The target, an AsnC family transcriptional regulator from Candidatus Woesearchaeota: MTAAMHWGDPLISAFVLIAVRAGREKKVLNEIQGVKGIEFVNELYGEWDLIAKLEGEQLEAIDHIISDDIRTNPDVKLTSTMIVAR

The starting binder, an antibody Fv: VH: EVQLQQSGAELVKPGASVKLSCTASGFTFTDYRMHWVKQRPEQGLEWIGRINPKYGYTRYDPKFQGKATITADTSSNSAYLQVSSLTSEDTAVYYCARAPKGHAYLDYWGQGTSVTVSS VL: DIQMTQTTSSLSASLGDRVTISCRASQDSEGRINWYQQKPDGTVKLLIYYLDNLESGVPSRFSGSGSGTDYSLTISNLEQEDVATYFCQQFANFIYTFGGGTKLEIK

Here is the predicted structure of the unmutated complex.
Amino acid sequence: MTAAMHWGDPLISAFVLIAVRAGREKKVLNEIQGVKGIEFVNELYGEWDLIAKLEGEQLEAIDHIISDDIRTNPDVKLTSTMIVAR
Amino acid sequence: EVQLQQSGAELVKPGASVKLSCTASGFTFTDYRMHWVKQRPEQGLEWIGRINPKYGYTRYDPKFQGKATITADTSSNSAYLQVSSLTSEDTAVYYCARAPKGHAYLDYWGQGTSVTVSS
Amino acid sequence: DIQMTQTTSSLSASLGDRVTISCRASQDSEGRINWYQQKPDGTVKLLIYYLDNLESGVPSRFSGSGSGTDYSLTISNLEQEDVATYFCQQFANFIYTFGGGTKLEIK
């Protein structure tokens, strides 16, 4: 995966760990993977169930995706966000 | 005290457009999403869509895509609903309501605006 | 498409009765059902969010329950001020979907 260079302001990237209701991993993945600003979503083994990579022009855009497109999903229990430092 | 004050009743002709307003006070406007809900006589509540007022991100029920346009103005703490190409099916009470950031319930509702489409 | 069904469109009961209003979701809702009250004057208020959480200021005689596709709102001691229409609601696939409503009247 190659980081994109933007004319003007650089994009901000974040990784979001997502815990979902048992057995709903594929459903949640399919529901959120097409959201604008989510680059990819993968299933995980372990404590967390999904990881998503988000991109946006500012932190508030990242926050909007997490709050409105991920956390409002009824099968999502918890999220944990890591902003890419670069 | 939380308030969502909606604009007054509208009597409009078929084919026209109407723009309804909802002005918020008593809370931080950008901590909430603003929603619009339609209620036709003898029908239940229909969700139209919502807006993140800070960034203008919208989402609509597909039935209203192209029919309804939701906007917001953070300088006046207001959300707006425009309904275009009015027909008798658009005669309804239109409610604004808010949802807390990250949640999917409407915790406060405006008083409703009656729109009557008649020739 | 998600549908919410309230098969009872109107219901009459006496003051002091225990009243149960039912709501069925077309898919498993995982307990994410919200309940709203619409008074005869058109005023709408949130009663219960996410299955059984009572909104601030709502009397404790209201409660929510259910699982899977079947959900209920219960009023344990019906009062005159409870004359209203009650709606269930769910958020799924980025869409808010309401039930058709149940109108509650006092005999």

Binder residues are marked HC (heavy chain) or LC (light chain) and numbered sequentially along each chain; unmarked residues belong to the target. None of these binders was made or assayed, so all structures and outcomes are computed predictions.

The site was largely helical. The heavy chain faced an acidic stretch from Glu60 to Asp69, where HC Arg33 and HC Arg50 paired with Asp68, HC Arg59 with Asp69, and HC Lys101 with Asp63. The light chain covered Val35, Thr72 and Pro74 and presented acidic side chains to the loop residues Arg21 and Arg24. Each trial made one or more swaps in the parent, the best design up to that point.

## Trial 1: HC 33

HC Arg33Gln was predicted to destabilize the complex severely. In CDR-H1, the arginine had formed a salt bridge with Asp68 and a hydrogen bond to Ser67. The variant could not be placed reliably on the target, plausibly because glutamine is shorter and has no charge to offer the aspartate.

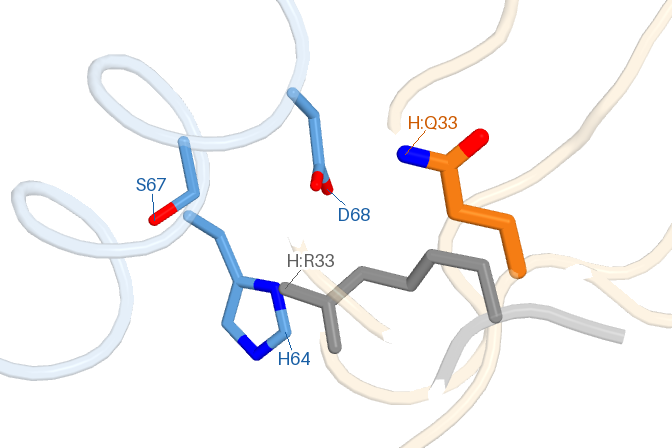
HC Arg33Gln beside His64, Ser67 and Asp68, with the old side chain gray, the new one orange and target residues blue. In every panel, a dashed line is a polar contact in that particular model; a bond that most other predictions lack is treated as absent in the text.

## Trial 2: HC 57

HC Tyr57Trp left predicted affinity essentially unchanged. The CDR-H2 tyrosine had rested against His64, and the larger indole reached Glu60 and Ala61 as well. Touching more of the helix brought no evident advantage, and the tyrosine stayed.

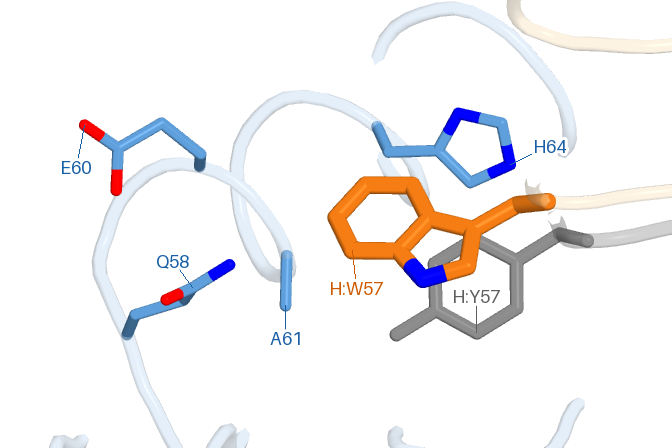
HC Tyr57Trp with Gln58, Glu60, Ala61 and His64.

## Trial 3: HC 33 and 101

With HC Arg33Leu/Lys101Glu, predicted affinity decreased. Leucine still touched Asp68 but could form neither the salt bridge nor the bond to Ser67. In CDR-H3, glutamate gave up the lysine's pairing with Asp63 and put a negative charge near Asp68, which also lost its bridge to HC Arg50. Both swaps probably worsened the charge match with this acidic helix.

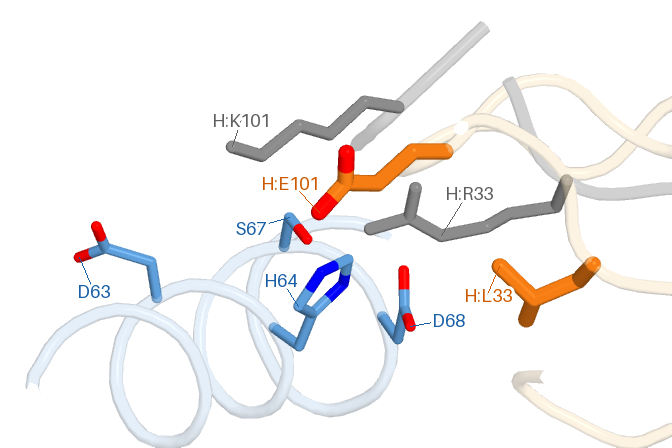
HC Arg33Leu/Lys101Glu with Asp63, His64, Ser67 and Asp68.

## Trial 4: HC 50 and 102

HC Arg50Phe/Gly102Tyr brought a large fall in predicted affinity. The CDR-H2 arginine had paired with Asp68, while the CDR-H3 glycine had only grazed Ser67, Asp68, Arg71 and Thr72. No dependable binding arrangement emerged, and lost charge, added bulk or both could have been responsible.

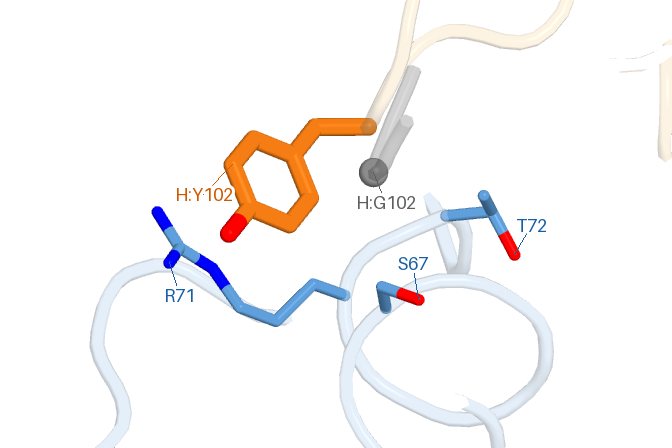
HC Gly102Tyr with Ser67, Arg71 and Thr72.

## Trial 5: HC 102

HC Gly102Gln was predicted to stabilize the complex and became the parent. Glutamine lay against Ser67 and Arg71, apparently filling space that glycine had left empty. Nearby, HC Arg50 settled against Asp68, and HC Asn52 moved its hydrogen bond from His64 to Asp68. The gain came despite loss of the salt bridge between HC Lys101 and Asp63.

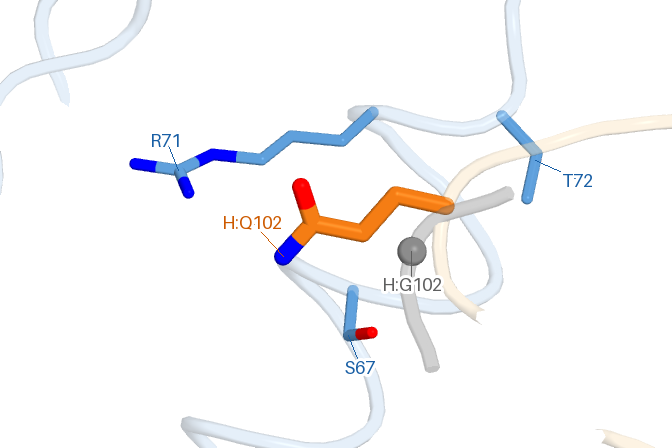
HC Gly102Gln with Ser67, Arg71 and Thr72.

## Trial 6: HC 55

After HC Tyr55Phe, predicted affinity decreased sharply. In the parent, this CDR-H2 tyrosine touched Glu60 and Asp63 and hydrogen-bonded to the latter. Phenylalanine kept only the Glu60 contact, and HC Asn52 returned from Asp68 to His64. Since the two side chains differ only by a hydroxyl, its bond to Asp63 probably helped hold the loop in place.

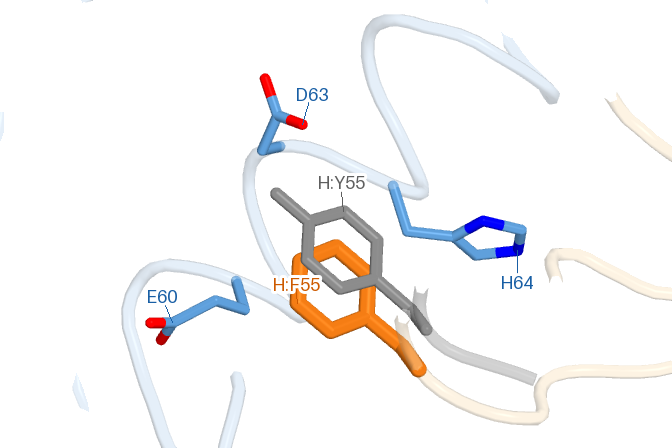
HC Tyr55Phe with Glu60, Asp63 and His64.

## Trial 7: HC 52

HC Asn52Pro was predicted to destabilize the complex greatly. Asparagine had hydrogen-bonded to Asp68, whereas proline, which has no donor, leaned on His64. The binder shifted, breaking the bonds from HC Arg33 to Ser67 and from HC Tyr55 to Asp63. Proline's constraint on the CDR-H2 backbone may have helped spread the disturbance.

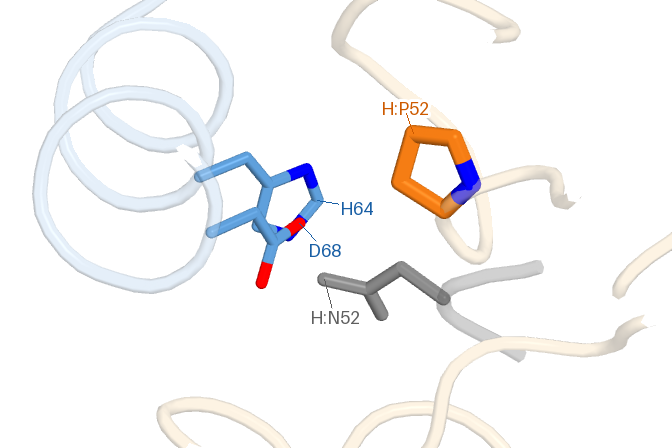
HC Asn52Pro with His64 and Asp68.

## Trial 8: HC 52 and 57

HC Asn52Asp/Tyr57Trp lowered predicted affinity. The binder sat differently, with the aspartate near the like-charged Glu57 and the tryptophan against Gly37, Glu55, Gly56 and Glu57, away from the tyrosine's partners Ala61 and His64. Tryptophan alone had been tolerated in an earlier parent, so repulsion between the new aspartate and Asp68 was the likelier cause.

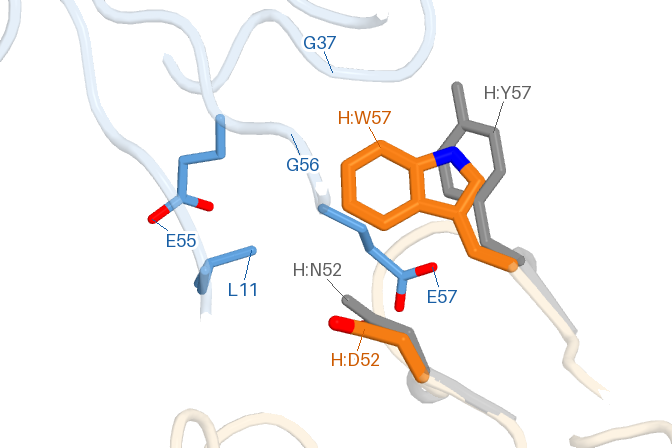
HC Asn52Asp/Tyr57Trp with Gly37, Glu55, Gly56 and Glu57, the old binder overlaid on the new pose.

## Trial 9: HC 33

With HC Arg33Trp, the complex was predicted to be less stable. The arginine's bonds to Ser67 and Asp68 disappeared, and the binder adopted another orientation, with tryptophan against Asp9 and Leu11. An aromatic ring seemed no substitute for the positive charge, just as glutamine had not been.

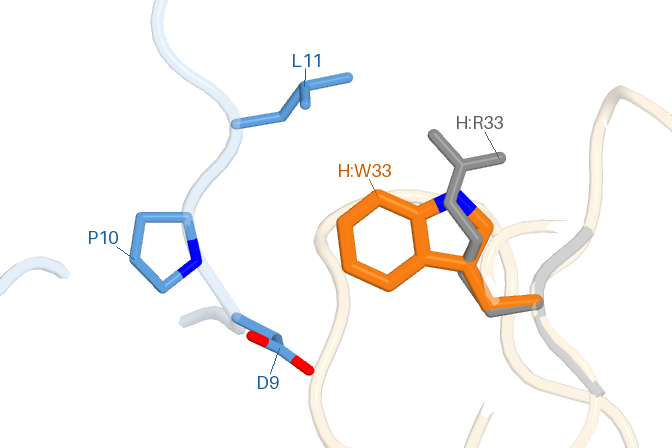
HC Arg33Trp with Asp9, Pro10 and Leu11, the old binder overlaid on the new pose.

## Trial 10: HC 102 and LC 91

HC Gln102Asp/LC Phe91Tyr made no appreciable difference to predicted affinity. Where glutamine had simply touched the helix, aspartate hydrogen-bonded to Ser67 and formed a salt bridge with Arg71. In CDR-L3, tyrosine added a hydrogen bond to the ring's existing contact with Thr72. The cost of removing water from these polar groups may have offset their bonds, and the parent was retained.

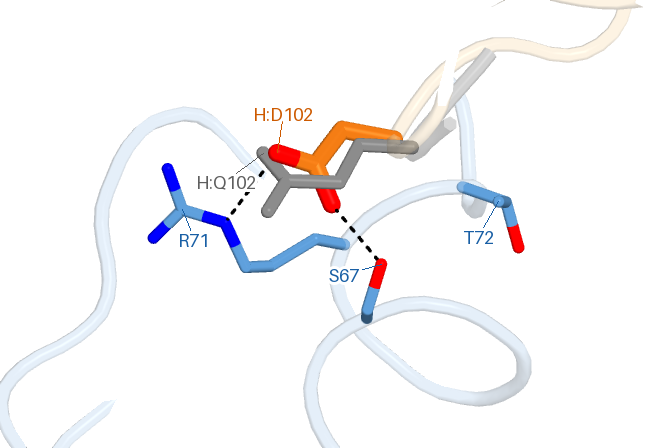
HC Gln102Asp with Ser67, Arg71 and Thr72.

## Trial 11: HC 104 and LC 91

HC Ala104Ser/LC Phe91Tyr decreased predicted affinity steeply. The CDR-H3 serine, like the alanine, only brushed Thr72. This time the tyrosine made no hydrogen bond and met Thr72 more loosely than phenylalanine had, while HC Arg50 lost its close fit against Asp68. These modest changes did not readily explain so large a loss.

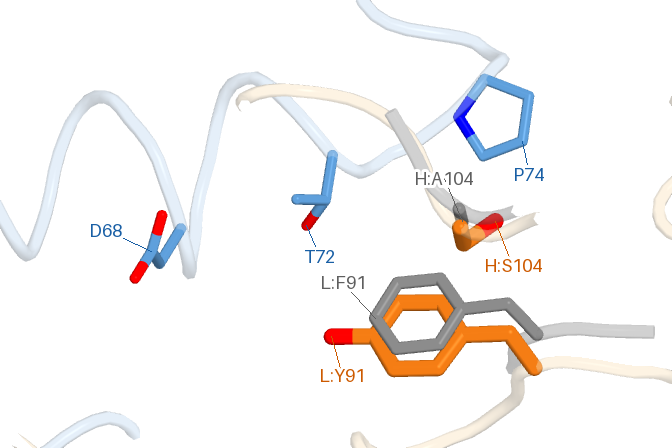
HC Ala104Ser/LC Phe91Tyr with Asp68, Thr72 and Pro74.

## Trial 12: LC 31 and 91

LC Gly31Tyr/Phe91Tyr was predicted to stabilize the complex greatly, and both swaps entered the parent. In CDR-L1, where glycine had made no lasting contact, LC Tyr31 lay against Arg21; aromatic rings often suit arginine's flat charged group. LC Tyr91 hydrogen-bonded to Thr72, LC Asp28 regained a salt bridge with Arg24, and the LC Asn93 backbone bonded to Glu31. Earlier pairs containing LC Tyr91 had brought no gain, which pointed toward LC Tyr31 or the combination, but neither swap was isolated.

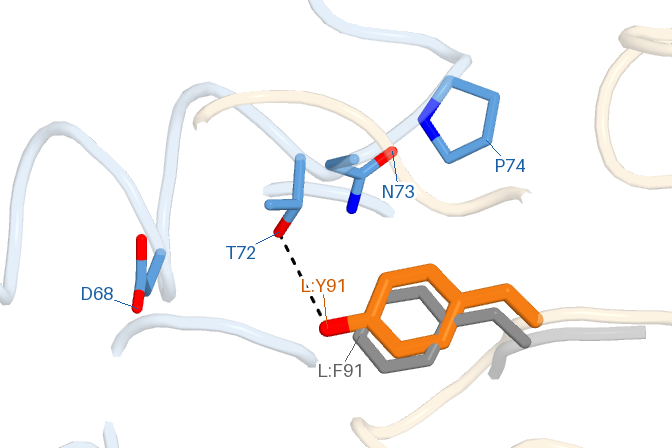
LC Phe91Tyr with Asp68, Thr72, Asn73 and Pro74.

## Trial 13: HC 102 and LC 29, 31 and 91

HC Gln102Asp together with LC Ser29Ile/Tyr31Gly/Tyr91Phe decreased predicted affinity. Aspartate again engaged Ser67 and Arg71, and isoleucine, like the serine before it, found no consistent partner. The reversions removed the ring from Arg21 and the hydrogen bond from Thr72, and LC Asp28 parted from Arg24. Undoing the previous swaps probably outweighed anything the aspartate supplied.

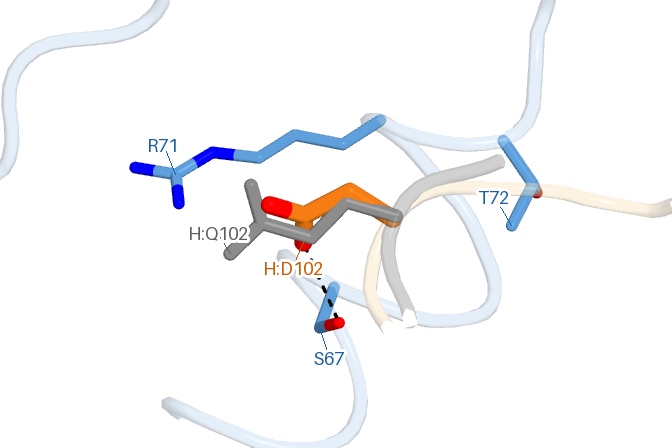
HC Gln102Asp with Ser67, Arg71 and Thr72.

## Trial 14: HC 59 and LC 32

For HC Arg59Leu/LC Arg32Leu, the prediction was a strongly destabilized complex. HC Arg59 in CDR-H2 had paired with Asp69. LC Arg32 in CDR-L1 had formed salt bridges with Glu31 and Asp75, bonded to Asn73 and touched Pro74, though it lay near the positive Lys27. With both charges gone, the binder's position became uncertain, and this trial could not show which loss mattered.

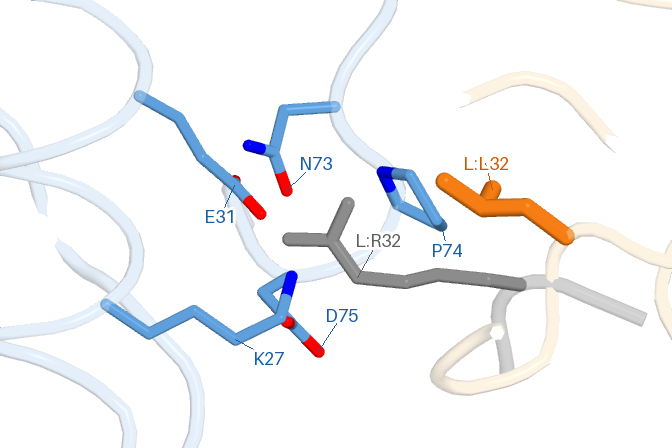
LC Arg32Leu with Lys27, Glu31, Asn73, Pro74 and Asp75.

## Trial 15: LC 32

LC Arg32Gly left predicted affinity about level, and the parent stood. Glycine surrendered the arginine's polar contacts and merely skimmed Pro74. Those contacts apparently had little net value, perhaps because of repulsion from Lys27. This made loss of HC Arg59 the likelier explanation for the previous trial, although leucine at LC 32 could have carried its own penalty.

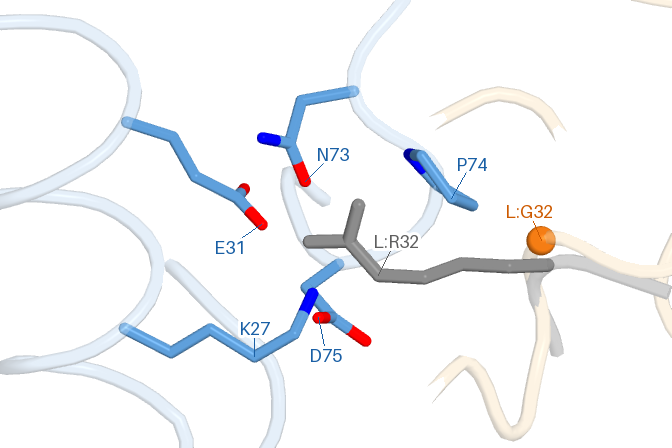
LC Arg32Gly with Lys27, Glu31, Asn73, Pro74 and Asp75.

## Trial 16: HC 103 and LC 30

HC His103Gln/LC Glu30Tyr caused a large decrease in predicted affinity. Both histidine and glutamine in CDR-H3 scarcely reached Thr72. In CDR-L1, tyrosine lay against Arg24 and Lys27 but could not replace glutamate's salt bridge with Arg24. Hydrogen bonds from the light chain to Lys27, Glu31 and Thr72 also vanished. The contacts suggested that removing the acid unsettled the light chain, though the swaps were not separated.

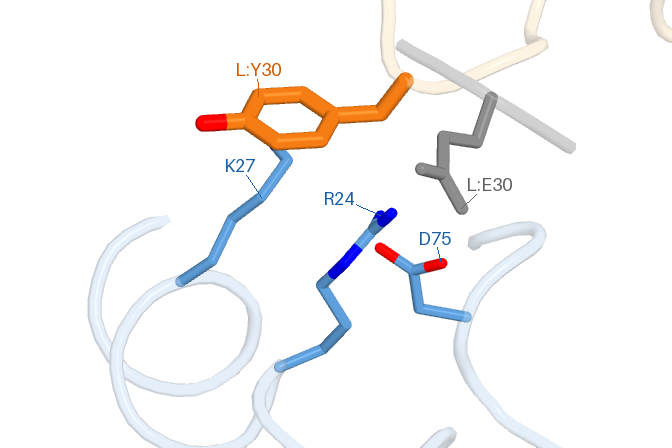
LC Glu30Tyr with Arg24, Lys27 and Asp75.

## Trial 17: HC 102 and 103, LC 31 and 32

With HC Gln102Asp/His103Lys and LC Tyr31Leu/Arg32Gly, predicted affinity increased, and all four swaps were kept. Aspartate added bonds to Ser67 and Arg71, while lysine, like histidine, only grazed Thr72. Leucine preserved the tyrosine's contact with Arg21 and reached Pro74, which glycine had largely vacated. LC Tyr91 also met Pro74 but lost its hydrogen bond to Thr72. Nonpolar cover on the proline and charge pairing at Arg71 may have acted together; no single swap could be credited.

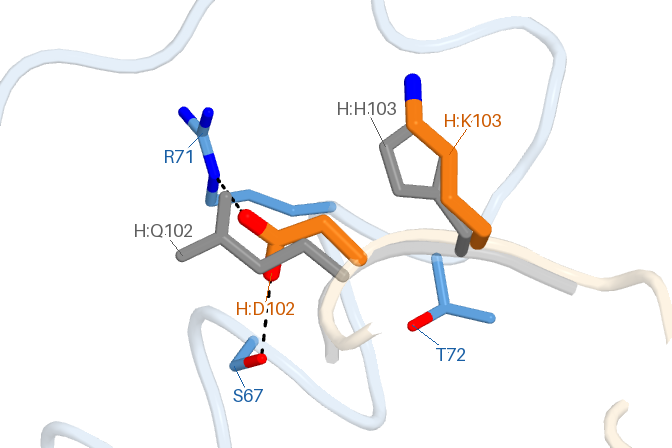
HC Gln102Asp/His103Lys with Ser67, Arg71 and Thr72.

The best design overall came from this last trial: VH: EVQLQQSGAELVKPGASVKLSCTASGFTFTDYRMHWVKQRPEQGLEWIGRINPKYGYTRYDPKFQGKATITADTSSNSAYLQVSSLTSEDTAVYYCARAPKDKAYLDYWGQGTSVTVSS VL: DIQMTQTTSSLSASLGDRVTISCRASQDSELGINWYQQKPDGTVKLLIYYLDNLESGVPSRFSGSGSGTDYSLTISNLEQEDVATYFCQQYANFIYTFGGGTKLEIK

It carried HC Gly102Asp/His103Lys and LC Gly31Leu/Arg32Gly/Phe91Tyr. Its interface was modelled with confidence, and its predicted affinity was far above that of the starting binder.

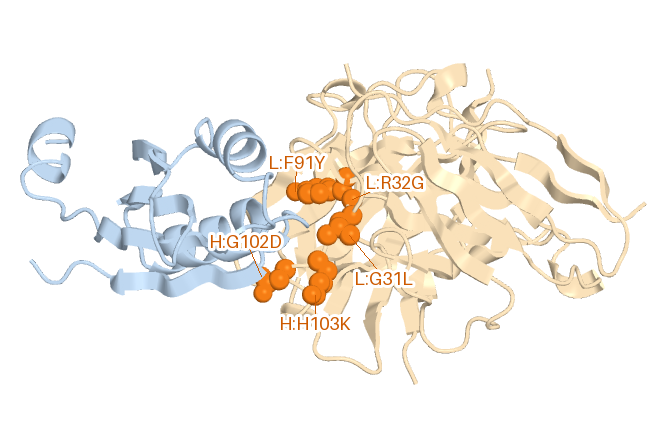
The final complex, with the target pale blue, the binder pale orange and side chains that differ from the start as orange spheres.

Against the target's acidic helix, the predictions favored positive charges and hydrogen-bond donors: HC Arg33 and HC Asn52 at Asp68, and the hydroxyl of HC Tyr55 at Asp63. HC Arg50, HC Arg59 and LC Glu30 also appeared worth keeping, though each was replaced only alongside another swap. LC Asp28 supplied an acid for Arg24, and LC Phe94 a ring for the patch around Ile32 and Val35.

Predicted gains accompanied side chains placed where glycine had offered little: glutamine at HC 102, or aspartate in the final combination, facing Ser67 and Arg71; and tyrosine or leucine at LC 31 against Arg21, together with LC Tyr91 near Thr72 and Pro74. The predictions disfavored removing the donors aimed at the acidic helix, putting proline at HC 52, and combinations that put an acid at HC 52 or HC 101 near Asp68. Extra contacts alone were a poor guide, since neither a larger ring at HC 57 nor the well-connected arginine at LC 32 gave a clear predicted advantage.